A binder for this site has to cover exposed helix and strand where hydrophobic side chains lie among lysines, arginine and acidic residues. The chemical problem is to bury the oily surface without stranding a charge away from water. The target is an HMA domain-containing protein from Sulfolobus acidocaldarius, and the binder is a nanobody.

Target sequence: MDEFNKKEINNELRVMRFQVFDVECGNCVYKIKRALATLPDVVDINITPDFDNSKAVVILRYKGNLDKREIEEILKEISEESPYHEYKAVWES

Starting nanobody: DVQLVESGGGLVNPGGSLRLSCAASGRSISTYITGWFRQAPGKEREFVVAILNRVALDDAVSLEGRFTISRDNAKNTVYLQINSLRPEDTAVYYCASTPNLLSFSPPDPSDYDYWGQGTLVTVSS

Predicted starting complex, target first:
């Protein structure tokens, strides 16, 4: 009952859009997508890379609550597993 | 340890559908990356799709949207729905799973710790 109530309360589909920097290759995209997929209630992840400028646009669709700090922490974690990249989120205003 | 058993394979006509099941035992795989590979006769093993939580890990280009992955955590089971089957889909389908989310590449079979024995899908020509 509690999990049903929690999911019902947070069942509205929401969207978050941000950029990630230091995205230089397709393997970067897979790493970011895998890491963001660990967030609870994320339903879809669209990543559009711009490798020439070492960045990507990320669109998350999710149910429930998602804090920008959760995104930043996950990007920090995958940055620590790679000696070649430091992924950073950039938020609009 | 985790044991994976695939089922649901068989002989189907072109245009048909199948749902493959990957039942896990020994430990919950609800937080694992679990996915499907296939190997056609005379070909190398090919990544199909993986799932982490509710998110399909695919490249969005291959397999033309005919393959849908899902999971039922209460049954500790991951599913692969295959629609609009073609003779080219004939292969042994393998389920694979890993708790290791760091340094993981979904298409790379060496990154998966646990493997099933496979289930054969044959699409008549």
């Amino acid at each position: 009952m509690d999990e049903f109530n929690k999911k019902e309360i947070n069942n509205e589909l929401r969207v978050m859009r941000f950029q990630v920097f230091d995205v230089e290759c397709g393997n970067c995209v897979y790493k970011i997508k895998r890491a963001l997929a660990t967030l609870p209630d994320v339903v879809d992840i669209n990543i559009t890379p711009d490798f020439d400028n070492s960045k990507a646009v990320v669109i998350l669709r999710y149910k429930g609550n998602l804090d920008k700090r959760e995104i930043e922490e996950i990007l920090k974690e995958i940055s620590e597993e790679s000696p070649y990249h430091e992924y950073k989120a950039v938020w609009e205003s | 340890d985790v044991q994976l058993v695939e089922s649901g394979g068989g002989l189907v006509n072109p245009g048909g559908s199948l749902r493959l099941s990957c039942a896990a035992s020994g430990r919950s795989i609800s937080t694992y990356i679990t996915g499907w590979f296939r190997q056609a006769p005379g070909k190398e093993r090919e990544f199909v799709v993986a799932i982490l939580n509710r998110v399909a890990l695919d490249d969005a280009v291959s397999l033309e949207g005919r393959f849908t992955i899902s999971r039922d955590n209460a049954k500790n089971t991951v599913y692969l729905q295959i629609n609009s089957l073609r003779p080219e889909d004939t292969a042994v389908y393998y389920c694979a799973s890993t708790p290791n989310l760091l340094s993981f590449s979904p298409p790379d079979p060496s990154d998966y710790d646990y493997w099933g024995q496979g289930t054969l899908v044959t699409v008549s020509s």

Residues are numbered sequentially along each chain, not by an antibody scheme. The structures are models, so every effect on binding described here is a prediction, not a measurement. All replacements are in the binder, and each trial is made from and compared with the best design so far.

## Trial 1: Positions 53 and 54

What happens when CDR2 receives both N53Y and R54Y? The pair is computed to be unfavorable. The binder's Asn53 hydrogen-bonds to the target backbone at Ala37 and Thr38, while its Arg54 lies near a like charge, the target's Lys7. With tyrosines there, no reliable pose emerges. Losing the asparagine's bonding may outweigh any relief of repulsion, but the two effects cannot be separated.

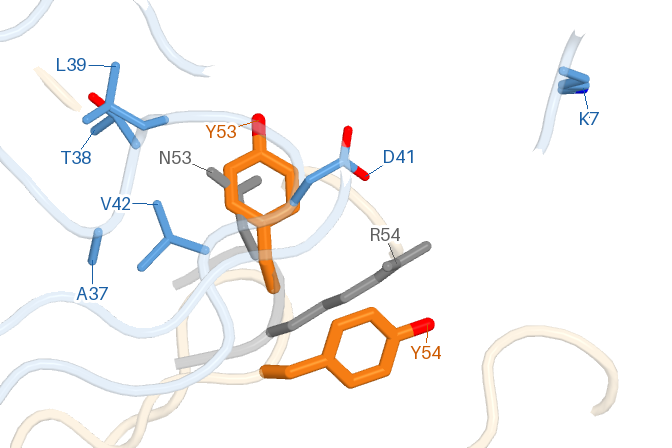
N53Y and R54Y near target Lys7, Ala37 and Thr38, with old side chains gray, new ones orange and target residues blue. These views use one predicted model apiece and draw its polar contacts as dashes; the text goes by what most predictions agree on, which may be fewer bonds.

## Trial 2: Positions 102 and 103

How does CDR3 respond to L102D with S103E? Predicted binding is reduced. The binder's Leu102 rests against the target's Glu81, and Ser103 grazes the target's Arg34. The variant's placement is uncertain. Acids might seem suited to a nearby arginine, but they could also be repelled by Glu81.

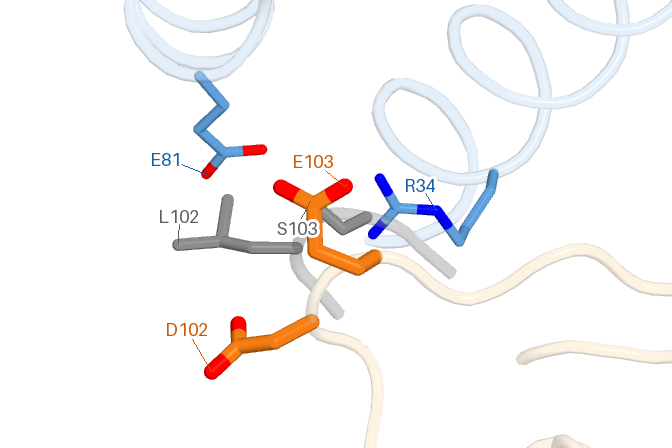
L102D and S103E with target Arg34 and Glu81.

## Trial 3: Position 57

What does L57A do in CDR2? It is computed to be unfavorable. Leu57 makes only light contact with the target's Lys33, Arg34 and Ala37, yet the alanine version has no dependable pose. The leucine may cover the hydrocarbon stems of those basic residues or support its own loop.

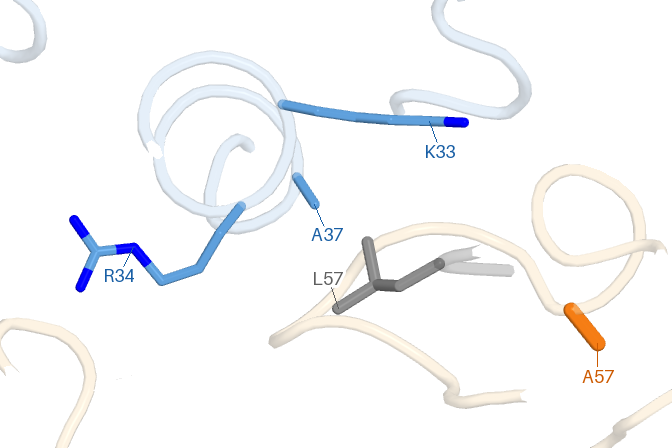
L57A, laid onto the earlier design's pose, with target Lys33, Arg34 and Ala37.

## Trial 4: Position 101

What follows from L101F in CDR3? The replacement reduces predicted binding. Leu101 hydrogen-bonds through its backbone to the target's Arg34, and with phenylalanine the complex cannot be modeled with confidence. Phenylalanine has the same backbone groups, so its rigid ring may instead disturb how the loop sits.

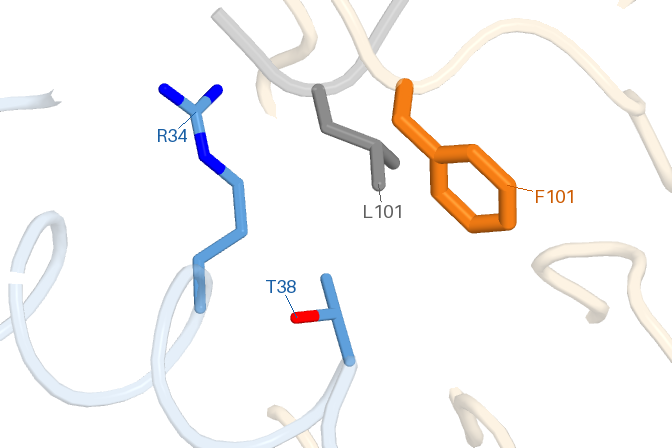
L101F with target Arg34 and Thr38.

## Trial 5: Position 101 again

How does L101W fare at the same spot? Predicted binding is reduced. Tryptophan offers more surface and a hydrogen-bond donor, but no trustworthy pose replaces the one in which Leu101 bonds to the target's Arg34. The two aromatic results suggest little tolerance for bulk here.

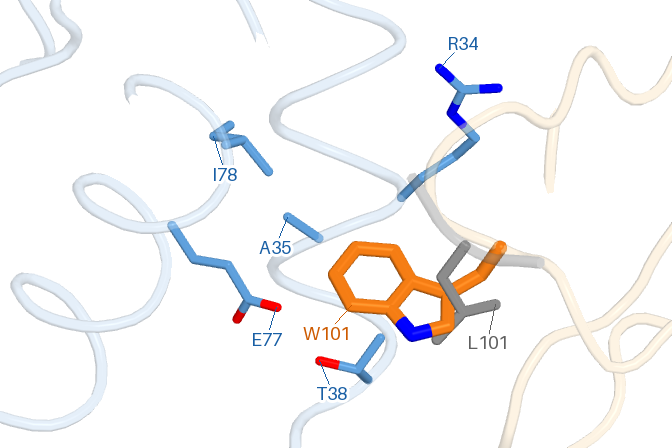
L101W with target Arg34, Ala35, Thr38, Glu77 and Ile78.

## Trial 6: Positions 56 and 59

What is the effect of A56L plus D59V in CDR2? Together they are computed to be unfavorable. Ala56 skims the target's Lys33, and Asp59 skims its Tyr30. More hydrophobic side chains could in principle strengthen such contacts, but the variant finds no clear pose, and either replacement could be responsible.

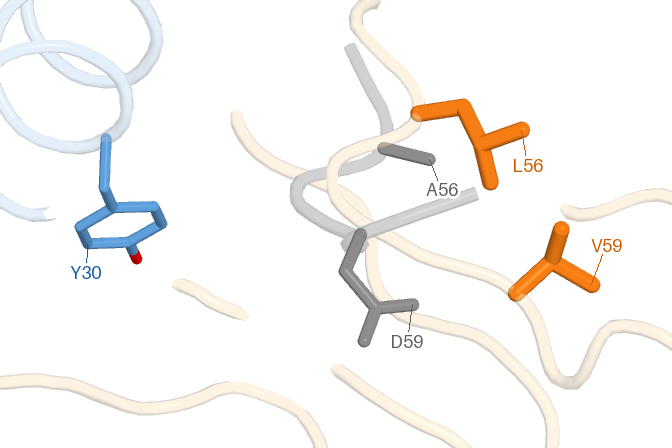
A56L and D59V with target Tyr30.

## Trial 7: Position 52

Where does L52S in CDR2 leave the design? Its predicted binding is reduced. Leu52 lies against the target's Arg34, Ala37 and Thr38, whereas the serine variant is not reliably placed. A short polar side chain probably cannot cover the nonpolar parts of this helix as leucine does.

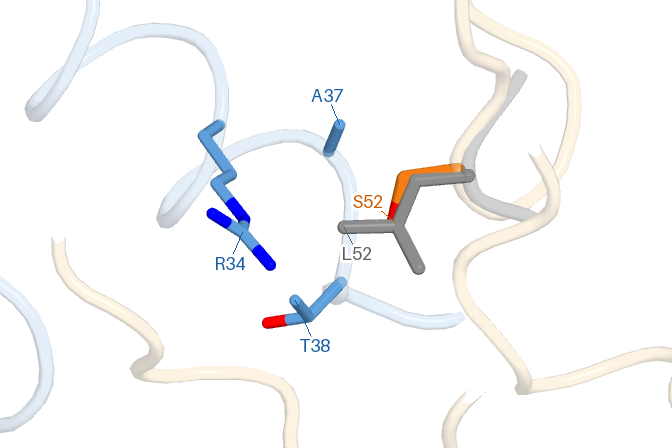
L52S with target Arg34, Ala37 and Thr38.

## Trial 8: Position 107

What comes of P107M in CDR3? Predicted binding is essentially unchanged, although the variant's pose is doubtful. Pro107 sits against the ring of the target's Tyr30. Methionine might offer similar nonpolar surface, but the model cannot confirm that. Proline stays, and the starting nanobody remains the best design so far.

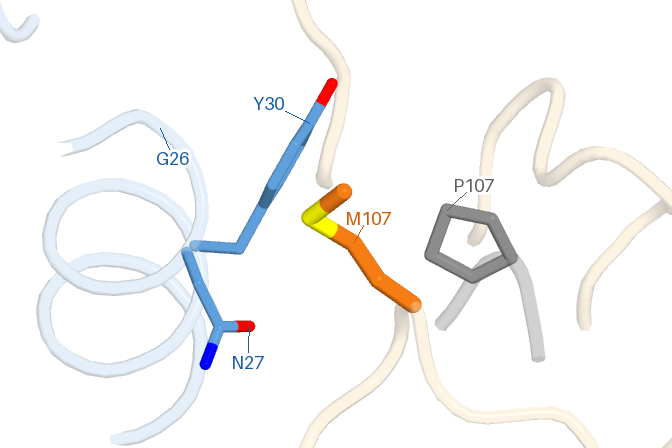
P107M with target Gly26, Asn27 and Tyr30.

## Trial 9: Position 105

How does S105K in CDR3 affect the complex? Predicted binding is improved. Ser105 has no consistent target contact, and the lysine only brushes the target's Tyr30 and Lys31. Elsewhere, the binder's Leu57, Asp59 and Ala60 settle against the target's Tyr30, Gly26 and Pro49, respectively, while Leu101 loses its backbone bond to Arg34.

The lysine's own contacts do not explain the gain, which may come from a shift in how the nanobody sits. S105K is carried forward.

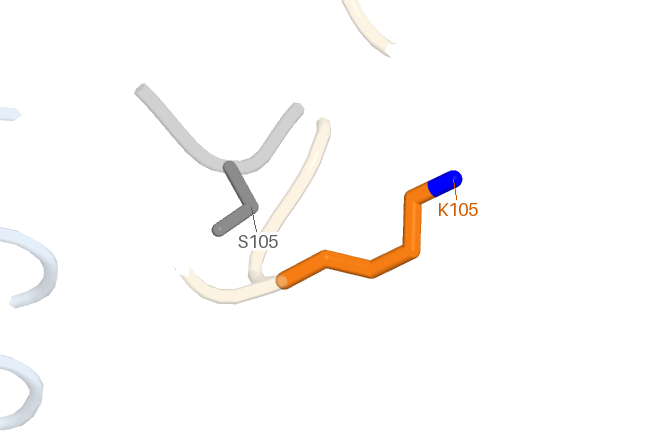
S105K, with the old binder laid onto the new pose and no target residue close enough to draw.

## Trial 10: Position 59

What does D59Y bring to CDR2? The replacement is computed to be unfavorable. Asp59 lies against the target's Gly26, while tyrosine meets the target's Tyr30 instead. The binder's Phe47 and Leu57 lose their packing against Tyr30, and Leu57 also leaves Arg34. The new ring seems to displace useful contacts, a cost that added packing at the target's Val42 and Val43 does not repay.

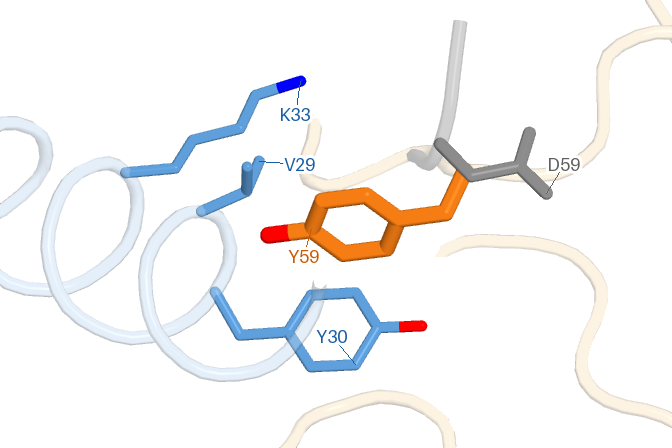
D59Y, with the old binder laid onto the new pose, near target Val29, Tyr30 and Lys33.

## Trial 11: Position 101 revisited

What is the result of L101T in CDR3? Predicted binding is about unchanged. Leucine now only grazes the target's Arg34 and Thr38, and threonine does the same. This side chain appears to contribute little in the current pose, even though large rings fared poorly earlier. Leu101 is retained.

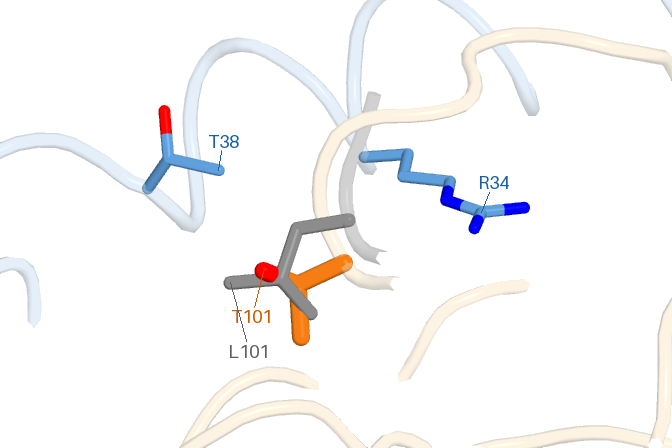
L101T with target Arg34 and Thr38.

## Trial 12: Positions 59 and 103

How do D59E in CDR2 and S103Y in CDR3 act together? Predicted binding is greatly reduced. Asp59 fits against the target's Gly26 and Ser103 lightly meets its Arg34, but the variant has no credible pose. Both replacements add size, so crowding is plausible at either position.

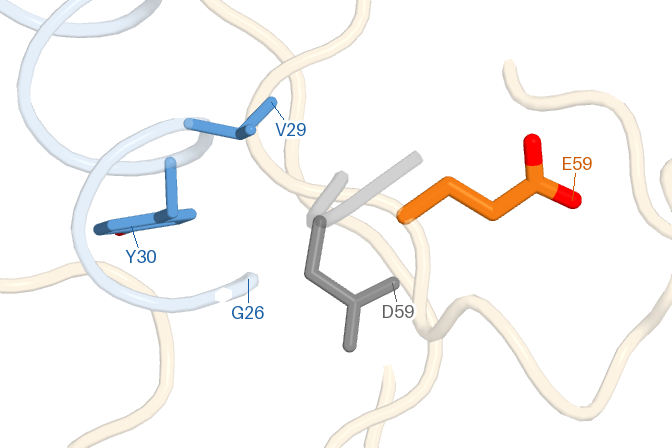
D59E, laid onto the earlier design's pose, with target Gly26, Val29 and Tyr30.

## Trial 13: Position 103

What about S103R in CDR3? It is computed to be unfavorable. Like serine, the arginine makes only glancing contact with the target's Arg34, but it brings a like charge. The binder's Ile33, Phe47 and Asp59 lose their respective contacts with Arg34, Tyr30 and Gly26, while CDR2 gains contacts at Thr38 and Val43. Bulk or repulsion may be tilting the binder.

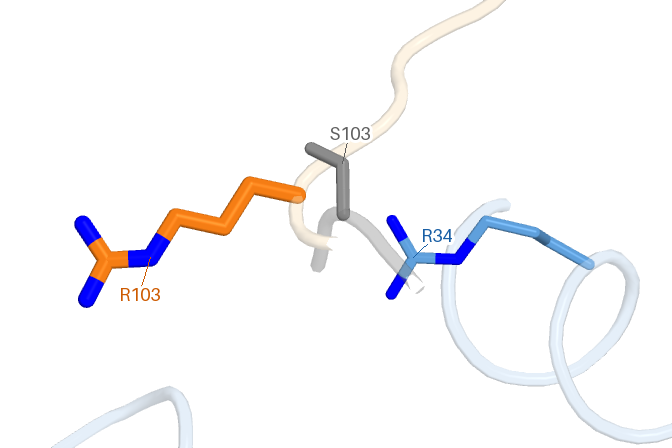
S103R with target Arg34.

## Trial 14: Position 58

What happens with D58I in CDR2? This replacement is computed to be strongly unfavorable. Asp58 forms a salt bridge with the target's Lys33, which isoleucine cannot do, and the variant lacks a convincing pose. The charge pair probably helps anchor the loop.

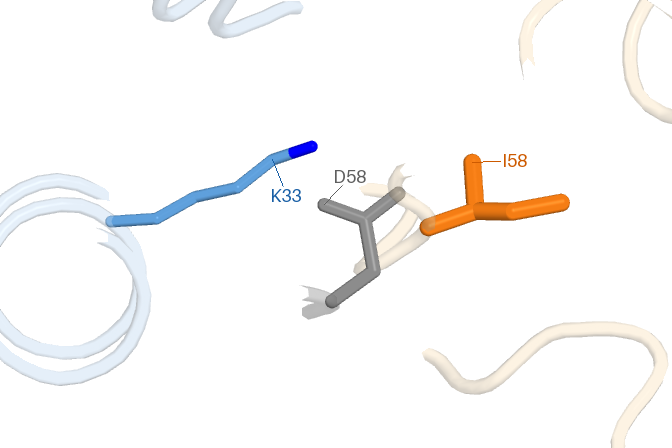
D58I with target Lys33.

## Trial 15: Positions 55 and 58

How does CDR2 take V55T combined with D58G? Predicted binding is sharply reduced, and no firm pose remains. Val55 nestles against the target's Ala37 and Ile45, a nonpolar patch where threonine would introduce a hydroxyl. Glycine removes the salt bridge to the target's Lys33. Given the D58I result, that loss could suffice, so the effect of V55T itself is unknown.

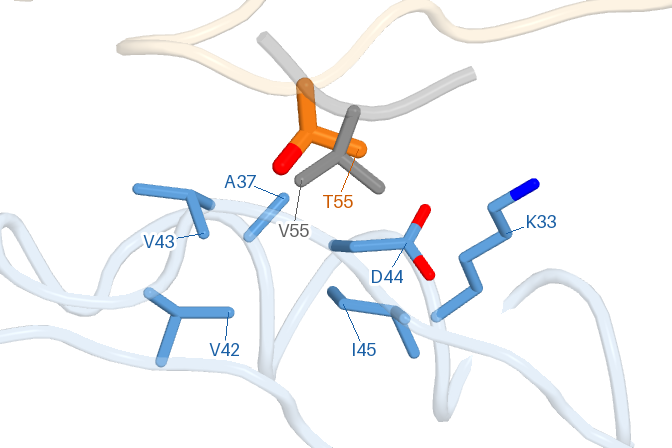
V55T with target Lys33, Ala37, Val42 and Ile45.

## Trial 16: Position 59 revisited

What does D59T do in CDR2? It is computed to be favorable. Threonine lies against the target's Gly26 just as aspartate does, so no new contact accounts for the gain. A compact, neutral polar residue may be cheaper to bury than a carboxylate, without intruding as tyrosine seems to. D59T joins S105K in the best design so far.

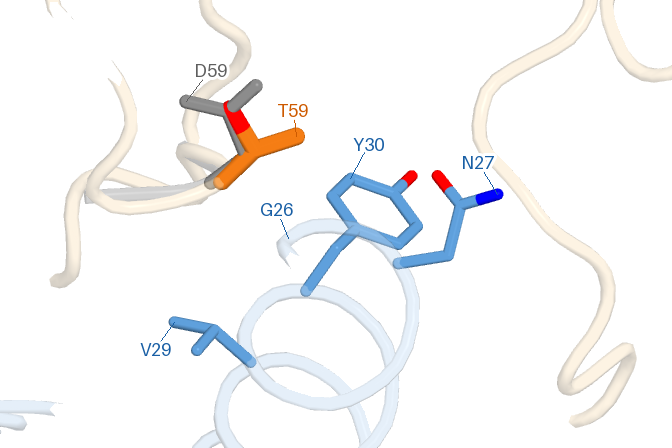
D59T with target Gly26, Asn27, Val29 and Tyr30.

## Trial 17: Positions 54 and 56

What follows when CDR2 receives R54T and A56R? Predicted binding is improved. Arg54 sits near the target's positively charged Lys63, whereas Thr54 hydrogen-bonds to the backbone of the target's Val43. Ala56 has a backbone bond to the target's Lys33, which Arg56 only grazes. The binder's Val55 gains packing on Val42, and Asn53 loses its bond to the Ala37 backbone.

Trading repulsion for a hydrogen bond is a plausible explanation, but neither replacement is tested alone. Both are kept.

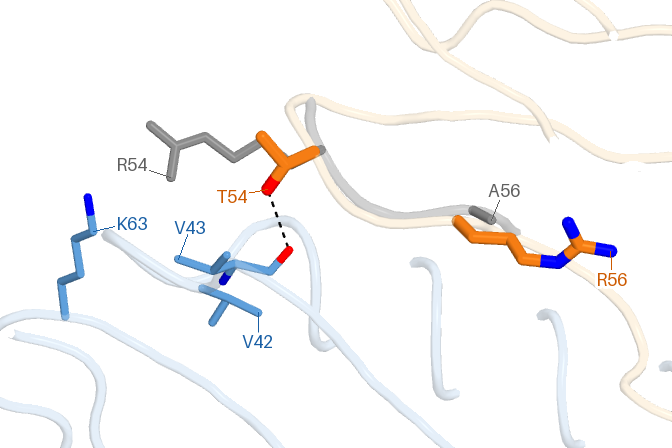
R54T and A56R with target Val42, Val43 and Lys63.

## Trial 18: Position 104

How does F104W perform in CDR3? It leaves predicted binding roughly unchanged. Phe104 rests on the target's Ala35 and Ile78; tryptophan keeps those contacts and reaches Arg34 and Glu81 as well. Phenylalanine may already cover the useful nonpolar surface, and it stays.

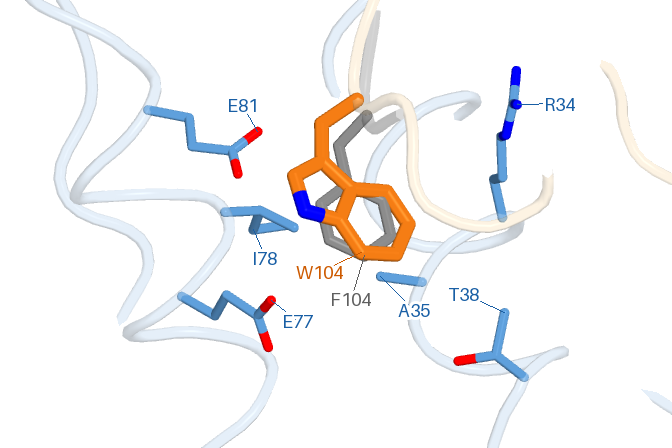
F104W with target Arg34, Ala35, Ile78 and Glu81.

## The resulting design

The best design overall comes from trial 17 and carries R54T, A56R, D59T and S105K. Its predicted binding is greatly improved over the start, and its interface is modeled with confidence.

Final nanobody: DVQLVESGGGLVNPGGSLRLSCAASGRSISTYITGWFRQAPGKEREFVVAILNTVRLDTAVSLEGRFTISRDNAKNTVYLQINSLRPEDTAVYYCASTPNLLSFKPPDPSDYDYWGQGTLVTVSS

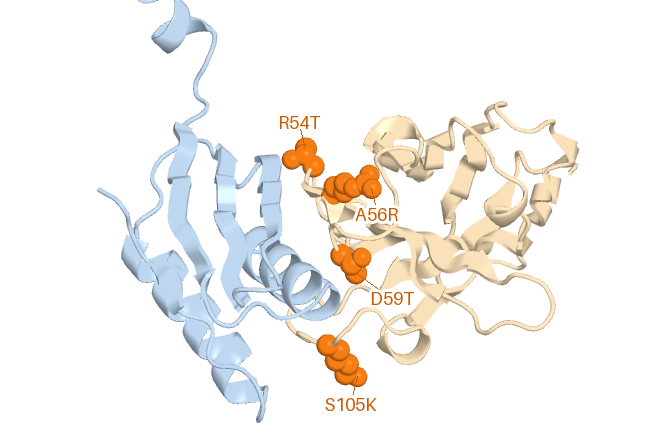
The whole final complex, with the target pale blue, the binder pale orange and side chains that differ from the start as orange spheres.

## What this target wants

The predictions favor a binder that wraps the helix bearing the target's Tyr30, Lys33 and Arg34. An acid at binder position 58, paired with Lys33, has the strongest support. Leucines at 52 and 57 cover the helix, and Phe47 and Pro107 flank Tyr30, to which Tyr112 hydrogen-bonds. Arg34 receives packing from Ile33, a salt bridge from Asp111 and backbone bonds from Asn100 and Ser103, although several of these contacts are untested.

Around that core, the models favor nonpolar side chains on nonpolar patches: binder Val55 on the target's Ala37, Val42 and Ile45, and binder Phe104 on Ala35 and Ile78. Compact polar residues suit the binder's position 59, against Gly26, and probably 54, beside the Val43 backbone. Lysine at 105 is favored, apparently indirectly.

The predictions argue against removing the acid at 58, shrinking the leucines at 52 or 57, placing large rings at 59 or 101, and putting arginine at 103 beside the target's Arg34.